# How mutations shape a minibinder's interface with cytidylate kinase

The target, cytidylate kinase from Rhodospirillales: MTNILNVISAMAEVAAVTTDGSLLTPKQPVVTISRDYGSGGDVIATRLAQRLGLSVYDDEILRAMALRLKEDPAVVRQLDEGLGRAKDMWLYRLFSGKEVGFDAYRDTLIKLIMSLGRLGGVIVGRGAHLILADARALRIRIIGTPTVCAARMAAEGHGTYEEQLVKARETNHRRERFVHDMFGAHLADVHQYDVIINTDRMDDFEDAVEMLVLMAEAVHNGRMLGLKKPEAAQ

The starting minibinder, 76 residues long: MIKKGSKKEASKKEEEFFKFAKENPEIEQDEDFDRFVFLYGKVMSIDDEKKRKDYEKRFEELLEENPLFKEFIEQQ

Structure prediction before any mutation:
Amino acid sequence: MTNILNVISAMAEVAAVTTDGSLLTPKQPVVTISRDYGSGGDVIATRLAQRLGLSVYDDEILRAMALRLKEDPAVVRQLDEGLGRAKDMWLYRLFSGKEVGFDAYRDTLIKLIMSLGRLGGVIVGRGAHLILADARALRIRIIGTPTVCAARMAAEGHGTYEEQLVKARETNHRRERFVHDMFGAHLADVHQYDVIINTDRMDDFEDAVEMLVLMAEAVHNGRMLGLKKPEAAQ
Amino acid sequence: MIKKGSKKEASKKEEEFFKFAKENPEIEQDEDFDRFVFLYGKVMSIDDEKKRKDYEKRFEELLEENPLFKEFIEQQ
Repeated sequence: MTNILNVISAMAEVAAVTTDGSLLTPKQPVVTISRDYGSGGDVIATRLAQRLGLSVYDDEILRAMALRLKEDPAVVRQLDEGLGRAKDMWLYRLFSGKEVGFDAYRDTLIKLIMSLGRLGGVIVGRGAHLILADARALRIRIIGTPTVCAARMAAEGHGTYEEQLVKARETNHRRERFVHDMFGAHLADVHQYDVIINTDRMDDFEDAVEMLVLMAEAVHNGRMLGLKKPEAAQ
Repeated sequence: MIKKGSKKEASKKEEEFFKFAKENPEIEQDEDFDRFVFLYGKVMSIDDEKKRKDYEKRFEELLEENPLFKEFIEQQ
């Protein structure tokens, strides 16, 4: 509750000060993480965020924020104005110019994630890697085979191996369906990410986190990715 | 099966769902929540018959996979 309201206030403050609508100059580093169930992606996200001094915005937090914003149209309009015309070009690319139907909630979720792309943070799931594809963000995918992931989750006390295997397959399927149904994309398409890490053979993730910190800092400082800044003030 | 309605009827049904979800936290917290909202809205509003049938198929698949949302639809 309190963290959500503070984040909404911070997003509104960024929207009021930054008038160019550019997602190429975020206030803090921006990282998106897409992950397989039990691959260690959530641990990596938490550790990466700690190292960068960032908040983590996972599925639950993003949903709670989107629902809260749905109840406050004035704030949604303020965020939308702060994104400016750059938003229109990114939405056009994201949906290939085909906007259809009844999707006010999806629109709010997209605007939220774009606004986080200006504020900074580690954004987990919900197609953030697609929404922020043209932003200055490091787009990470953490993969693992269902059997290895299930064994890891069972070893960590989350249930039996058999229960965890079912959960891994169901969760991964639901995440694939989400990206396909919401954005018309395939979660497993490797070309959507800047970095893909297979954790099947990893005992711990410390060195992977260190590599990702260096990459996220490089991206934030205008290196590594050849992105061009949209000139919304022009 | 969900029948296509007017945009006003679709908006009303969306609001009814959000009200229901607010009263039923397990639905609001479910990982399929966003996908349900999207597919439900598409099925109720899209005019193109071929595209609408595709979304209806995906929507029915979601309902078969997730009984929480199936129960809501059956109460409609």

The site on the target combines helices rich in charged residues, including Arg63, Arg174, Arg175, Arg177 and Asp181, with loops carrying Phe102 and Arg126. Among these charges, target Leu67, Tyr105, Phe178 and Met182 offer nonpolar surface. The starting binder meets the site mainly through helix 3, with further contacts from helices 1, 2 and 4.

All structures and effects described here are computed predictions, and none has been confirmed by experiment. Each mutant of the binder is built on, and compared with, the baseline, meaning the best design so far.

## Helix 3 and its flanking contacts

Does p.Phe33Leu with p.Phe38Trp make the binder stick better in the prediction? No, it makes predicted binding worse. In binder helix 3, Phe33 rests against target Arg63, Leu67 and Tyr105, and Phe38 against target Arg106, Asp181 and Met182. The mutant cannot be placed reliably on the target. One side chain shrinks while the other grows, and either could spoil the fit.

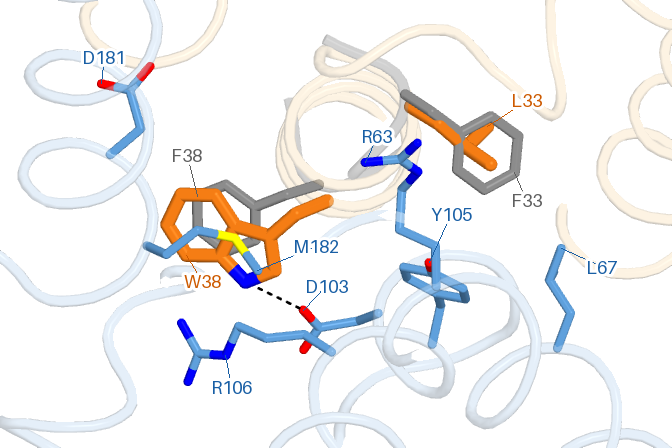
Binder mutations p.Phe33Leu and p.Phe38Trp, with old side chains gray, new ones orange, and target residues, including Arg63, Tyr105 and Met182, blue. Each close-up shows one of several predicted models, with close polar atoms joined by dashes; a bond that most other predictions lack is treated as absent in the text.

Is p.Glu14Trp expected to strengthen, weaken or preserve binding? It weakens it greatly, by this estimate. Glu14, in binder helix 1, lies against target Phe102. Tryptophan might seem a natural partner for that ring, but no dependable bound arrangement emerges, possibly because the space is too small or too polar for it.

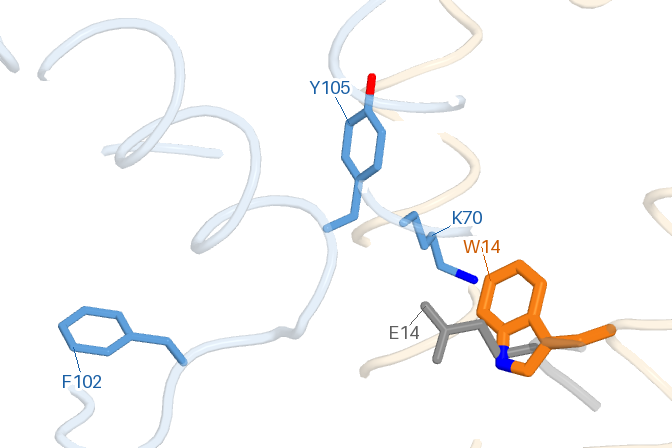
Binder mutation p.Glu14Trp beside target Lys70, Phe102 and Tyr105.

Does p.Glu31Lys leave the modelled target bound more firmly than the baseline does? No, less firmly. Binder Glu31, in the loop before helix 3, forms a salt bridge with target Arg175 but also sits near the like charge of target Asp59. The lysine's contacts are uncertain. Reversing the charge plausibly costs more beside the arginine than it gains beside the aspartate.

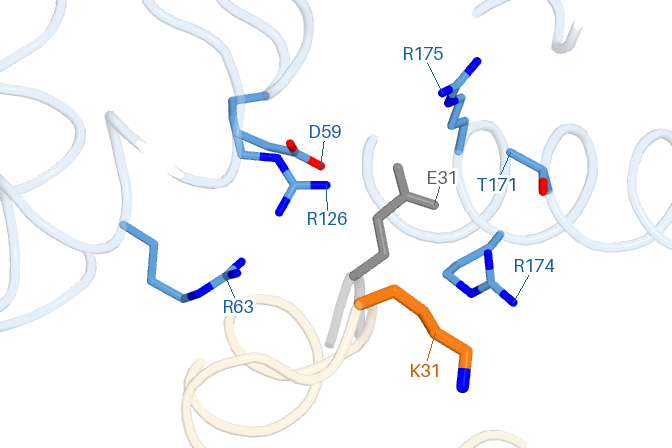
Binder mutation p.Glu31Lys among target Asp59, Arg126, Arg174 and Arg175.

Do p.Asp30Ser and p.Glu65Leu render the binder less effective? No, it is predicted to be about equally effective, and neither mutation is kept. Binder loop residue 30 goes from grazing target Arg63 to making a backbone hydrogen bond with it. In binder helix 4, residue 65 exchanges a hydrogen bond to target His173 for a backbone bond to target Arg174. Binder Glu31 gains a backbone bond to target Arg126, while binder Arg58 approaches the like charge of target Arg177, so gains and costs may cancel.

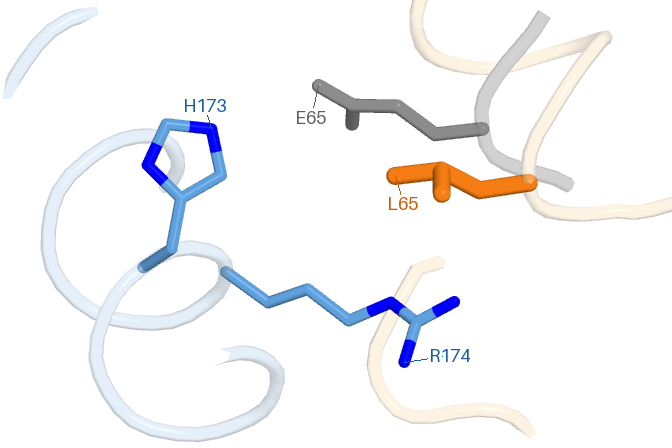
Binder mutation p.Glu65Leu with target His173 and Arg174.

Does pairing p.Phe18Leu with p.Gln29His improve the predicted grip? No, it stays roughly where it was, and the baseline stands. In binder helix 1, Phe18 touches target Leu67, Lys70 and Tyr105, whereas the smaller leucine reaches only Leu67. In binder helix 2, His29 packs against and hydrogen-bonds to target Arg63, which Gln29 holds through a backbone bond. This may offset the lost packing, although other contacts shift too, including the loss of binder Glu15's salt bridge to target Lys70.

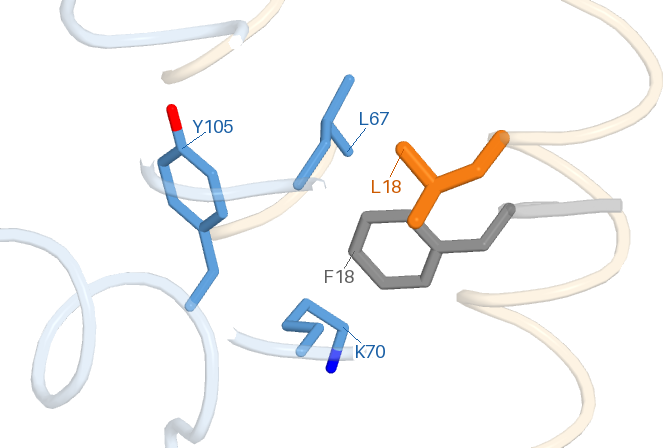
Binder mutation p.Phe18Leu facing target Leu67, Lys70 and Tyr105.

What is the best estimate for p.Phe38Asn: stronger, weaker or unchanged binding? Weaker, by this estimate. A small polar amide replaces the ring that lies on target Arg106, Asp181 and Met182, and the binder's placement becomes uncertain. This single mutation suggests that phenylalanine supplies useful packing, though the earlier mutant containing tryptophan gives no sign that a larger ring helps.

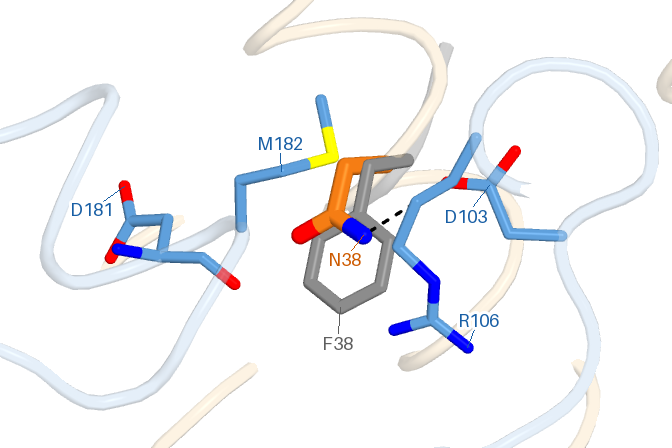
Binder mutation p.Phe38Asn near target Asp103, Arg106, Asp181 and Met182.

Is the target held more firmly with p.Lys22Leu and p.Phe33Tyr? No, far less firmly in the prediction, with no trustworthy bound structure. Leucine cannot form the salt bridge that Lys22, in binder helix 1, makes with target Glu71. Tyrosine adds a hydroxyl where binder Phe33 meets target Arg63, Leu67 and Tyr105. Burying a hydroxyl without a partner can be costly, but the two effects cannot be separated here.

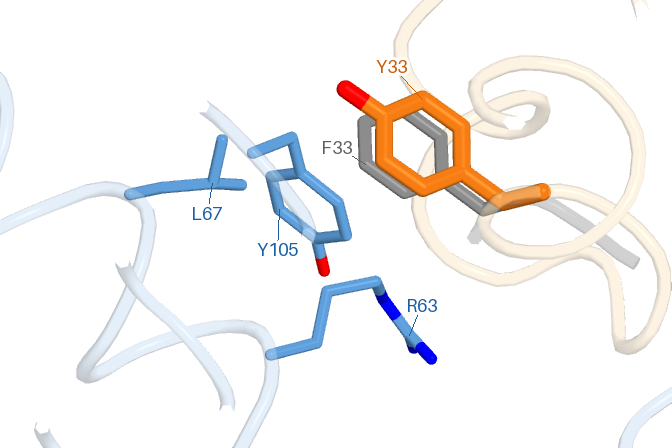
Binder mutation p.Phe33Tyr with target Arg63, Leu67 and Tyr105.

Do p.Glu14Gln and p.Asp32Asn make the binder less effective? Yes, it is computed to be less effective. Both turn an acid into a similarly sized amide, the first beside target Phe102 and the second at the start of binder helix 3, where Asp32 forms a salt bridge with target Arg174. The new contacts are unresolved. Losing that bridge is a reasonable explanation, though the charge at binder position 14 may also matter.

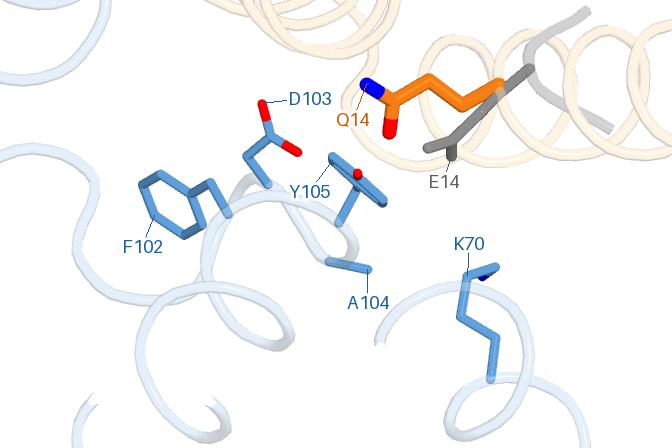
Binder mutation p.Glu14Gln near target Lys70, Phe102, Ala104 and Tyr105.

Does p.Asp34Met help the binder stick? No, it makes modelled binding worse. Asp34, in binder helix 3, forms a salt bridge with target Arg126, hydrogen-bonds to target Tyr105, and touches both that ring and target Phe178. Methionine offers packing but neither the charge nor comparable hydrogen bonding, which may be why the mutant finds no convincing position.

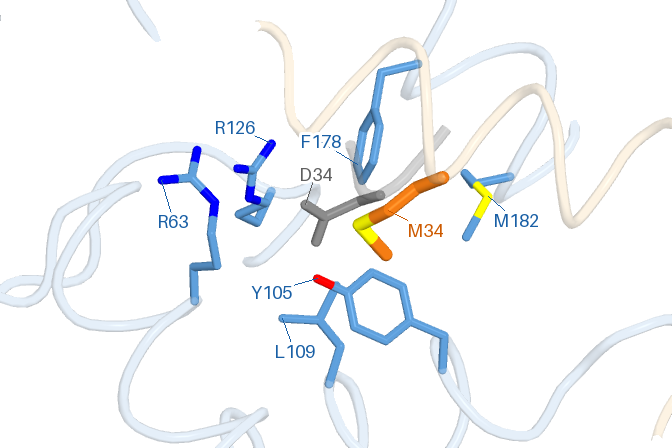
Binder mutation p.Asp34Met among target Tyr105, Arg126 and Phe178.

Do p.Asp32Glu and p.Ser45Val together strengthen, weaken or preserve binding? They weaken it sharply, by this estimate, and leave the complex poorly defined. Glutamate keeps the charge facing target Arg174 but extends it by one carbon. At the other end of binder helix 3, a branched, nonpolar valine replaces a serine that only brushes target Gly101. Either altered reach or added bulk could be responsible.

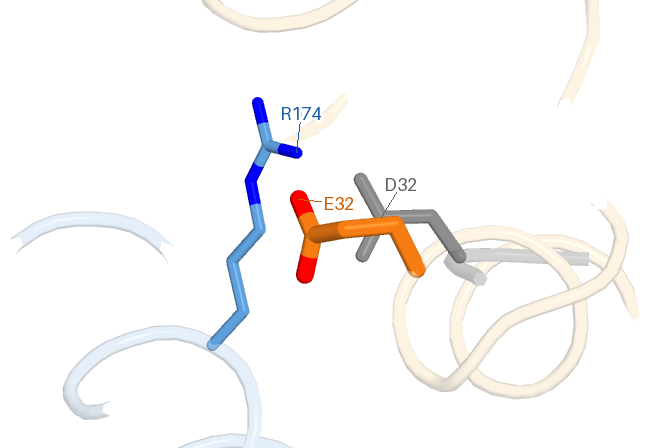
Binder mutation p.Asp32Glu opposite target Arg174.

## The Asp181 helix and the edges of the site

Do p.Arg35Tyr and p.Gly41Met leave the target more firmly bound? Yes, more firmly in the prediction, and both enter the baseline. In binder helix 3, Arg35 forms a salt bridge with target Asp181 but lies close to the positive target Arg177. Tyrosine keeps the packing on target Arg177, Phe178 and Asp181 and hydrogen-bonds to Asp181, presumably relieving the repulsion.

Further along that helix, Met41 settles against target Phe102, which glycine hardly reaches, and binder Lys7, Ala10 and Ser11 join it around the ring. Some contacts disappear, including binder Phe33's with target Leu67 and binder Glu15's salt bridge with target Lys70. The improvement belongs to the pair, since neither mutation is tested alone.

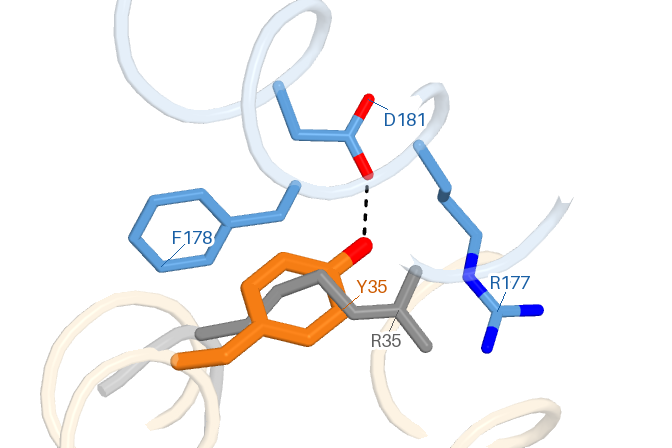
Binder mutation p.Arg35Tyr against target Arg177, Phe178 and Asp181.

Is the binder less effective with p.Glu28Arg and p.Glu61Tyr? No, it is expected to be about as effective, and the baseline is unchanged. In binder helix 2, residue 28 loses its packing on target Leu67 but keeps its backbone hydrogen bond to target Arg63, a bond that needs no particular side chain. In binder helix 4, Tyr61 only skims target Arg177, where glutamate makes a salt bridge. Restored packing by binder Phe33 and Asp34 may compensate.

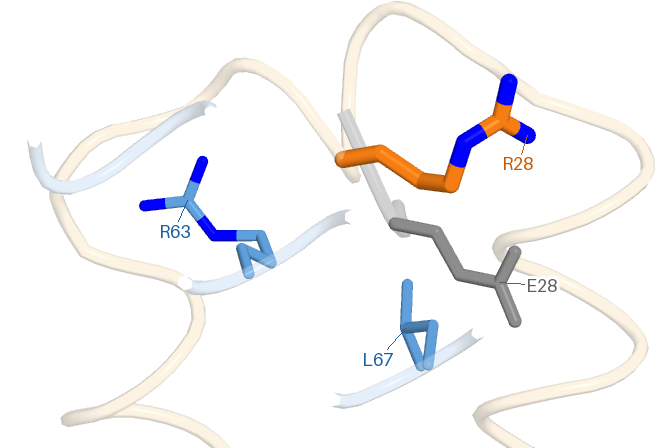
Binder mutation p.Glu28Arg beside target Arg63 and Leu67.

Do p.Met1Phe and p.Tyr35Phe make the binder stick better? No, predicted binding becomes far worse, and no reliable contacts can be assigned. Met1, at the binder's tip, scarcely meets target Val100, while phenylalanine at binder position 35 lacks the hydroxyl that can bond to target Asp181. That loss is the more obvious suspect, but an effect of the terminal mutation cannot be excluded.

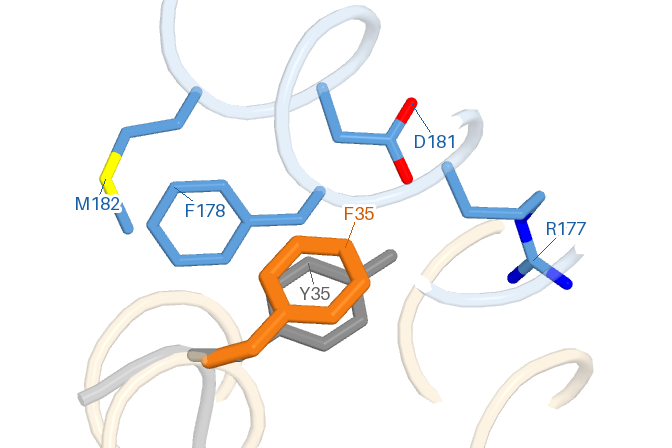
Binder mutation p.Tyr35Phe with target Arg177, Phe178, Asp181 and Met182.

Does p.Phe18Leu on its own strengthen, weaken or preserve binding? It weakens it, by this estimate. Leucine still touches target Leu67, Lys70 and Tyr105, and binder Asp34 gains a salt bridge to target Arg63. However, binder Ala10 and Glu14 lose their packing on target Phe102, and Glu14 also on target Ala104, so the larger ring may help seat helix 1. The earlier neutral result with this leucine involves both p.Gln29His and a different baseline, either of which could mask the cost.

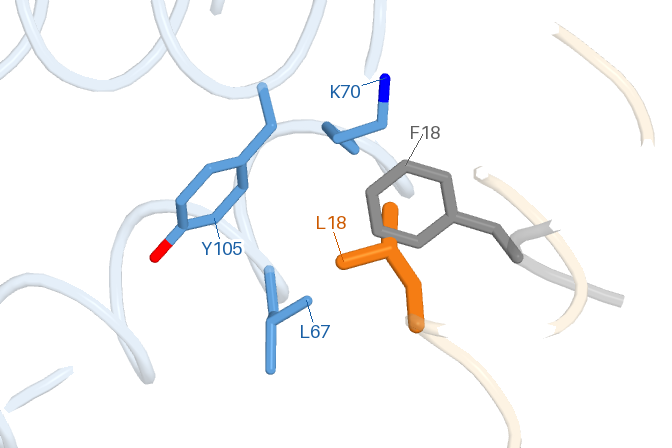
Binder mutation p.Phe18Leu alongside target Leu67, Lys70 and Tyr105.

## The Phe102 loop and the arginine cluster

Do p.Ser45Thr and p.Ile46Leu give a firmer hold on the target? Yes, the computed hold is firmer, and both are carried forward. In the previous baseline, binder Ser45 touches target Gly101 and hydrogen-bonds to the backbone of target Phe102, while Ile46, in the following binder loop, rests on target Glu99. Neither replacement keeps a consistent contact with the target, so the contacts do not explain this gain.

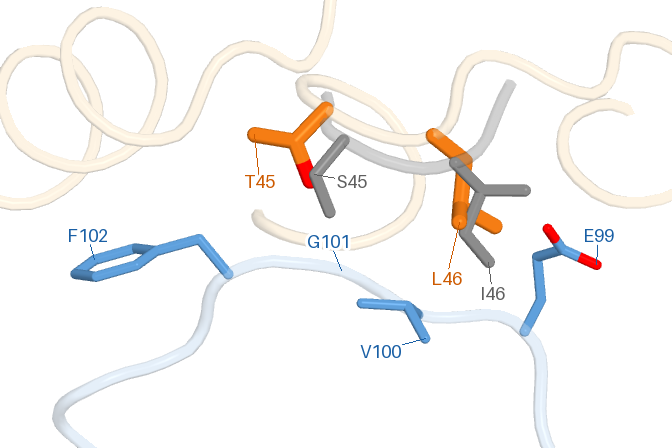
Binder mutations p.Ser45Thr and p.Ile46Leu by target Glu99, Val100, Gly101 and Phe102.

Does p.Asp34Glu render the binder less effective? Yes, far less effective in the prediction. Glutamate retains the bonds to target Tyr105 and Arg126 and even adds a salt bridge to target Arg63, though it loses contact with target Leu109. Meanwhile, binder Phe18, Glu28 and Gln29 lose contacts with target Lys70, Leu67 and Arg63, respectively. The longer side chain may displace neighboring helices, but the contacts alone hardly account for so large a drop.

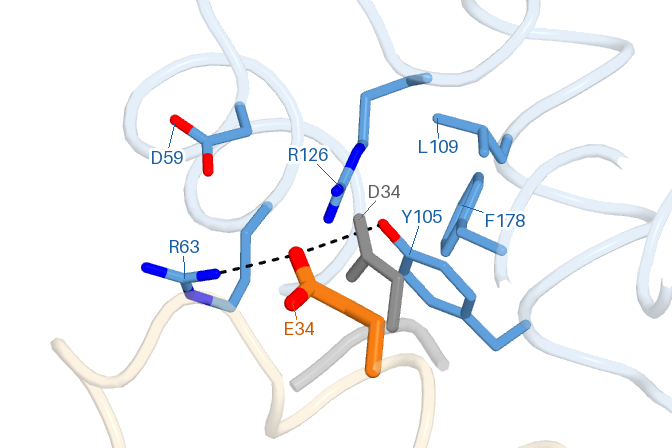
Binder mutation p.Asp34Glu among target Arg63, Tyr105, Leu109 and Arg126.

Does combining p.Glu14His with p.Glu31Trp improve binding? No, modelled binding is much worse, and the docking is uncertain. In this baseline, binder Glu14 forms a salt bridge with target Lys70 and hydrogen-bonds to the backbone of target Ala104 and Tyr105. Binder Glu31 pairs with target Arg175 and makes a backbone bond to target Arg126. Replacing both acids with rings probably disrupts these polar networks, although each mutation's share is unknown.

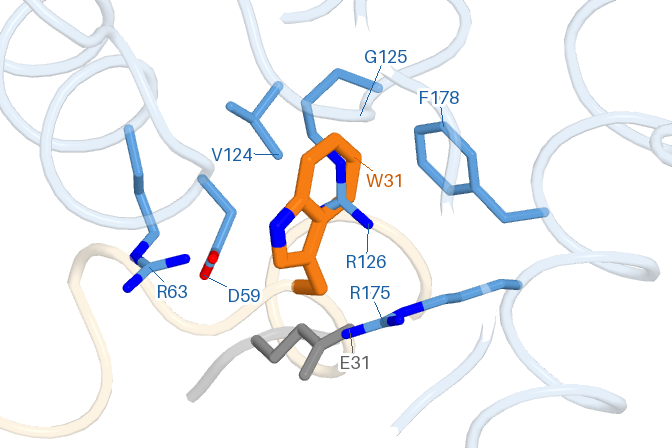
Binder mutation p.Glu31Trp, laid onto the earlier design's pose, near target Asp59, Arg63, Arg126 and Arg175.

Would p.Lys42Gln strengthen, weaken or preserve binding? It strengthens it, by this estimate, and joins the baseline. Lys42, in binder helix 3, sits near the like charge of target Arg106. Neutral glutamine instead packs against target Gly101 and hydrogen-bonds to the backbone of Gly101 and Phe102, apparently trading repulsion for a polar fit. Binder Thr45 also engages target Phe102, and binder Asp34 gains a salt bridge to target Arg63, while some contacts from binder helices 1 and 2 lapse.

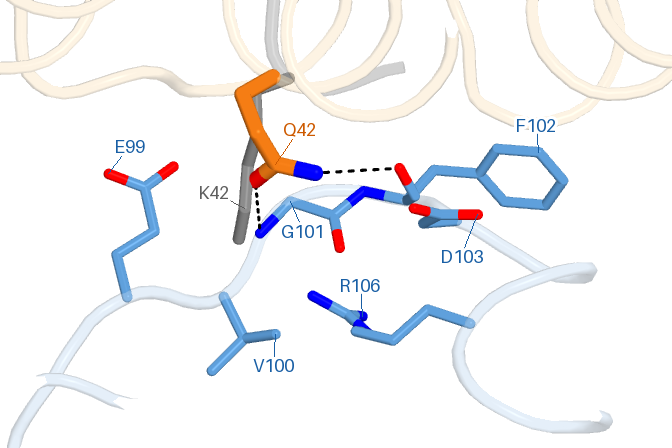
Binder mutation p.Lys42Gln beside target Gly101, Phe102 and Arg106.

## The whole interface

The best design carries p.Arg35Tyr, p.Gly41Met, p.Lys42Gln, p.Ser45Thr and p.Ile46Leu. It is predicted to bind far better than the starting design, with a confidently modelled interface.

Its sequence is: MIKKGSKKEASKKEEEFFKFAKENPEIEQDEDFDYFVFLYMQVMTLDDEKKRKDYEKRFEELLEENPLFKEFIEQQ

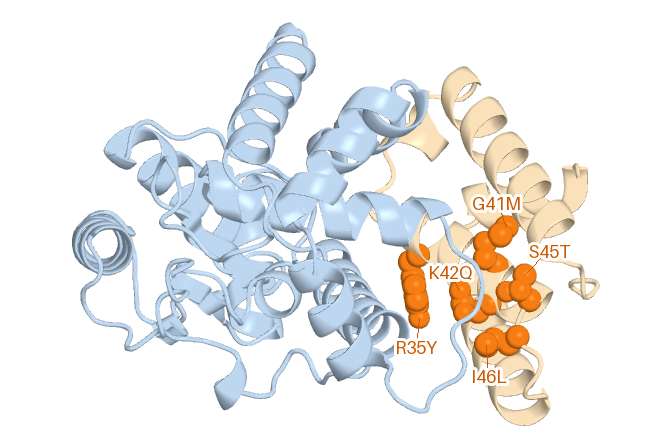
The final complex, with the target pale blue, the binder pale orange, and side chains that differ from the start as orange spheres.

What does this target want from a binder? Facing its arginines, the predictions favor acids: binder Glu31 for target Arg126 and Arg175, binder Asp32 for target Arg174, and binder Asp34 for target Arg63 and Arg126. Single mutations support Glu31 and Asp34, and at position 34 length matters even when charge is kept. The case for Asp32 rests on paired mutations.

Around target Asp181, the predictions favor aromatic side chains, with phenylalanine at binder position 38 and, less certainly, a hydrogen-bonding tyrosine at 35. At the target's Phe102 loop, they favor a neutral amide at binder position 42 to bond with the backbone, accompanied by packing from binder Met41, Thr45 and Leu46, whose individual contributions are untested. In binder helix 1, they favor glutamate at 14 and a full phenylalanine ring at 18. Binder Phe33 is also worth retaining, although it is only ever changed alongside another residue.

The predictions argue against lysine beside target arginines at binder positions 31 and 42, tryptophan at 14, a small polar residue at 38, and the longer methionine or glutamate at 34.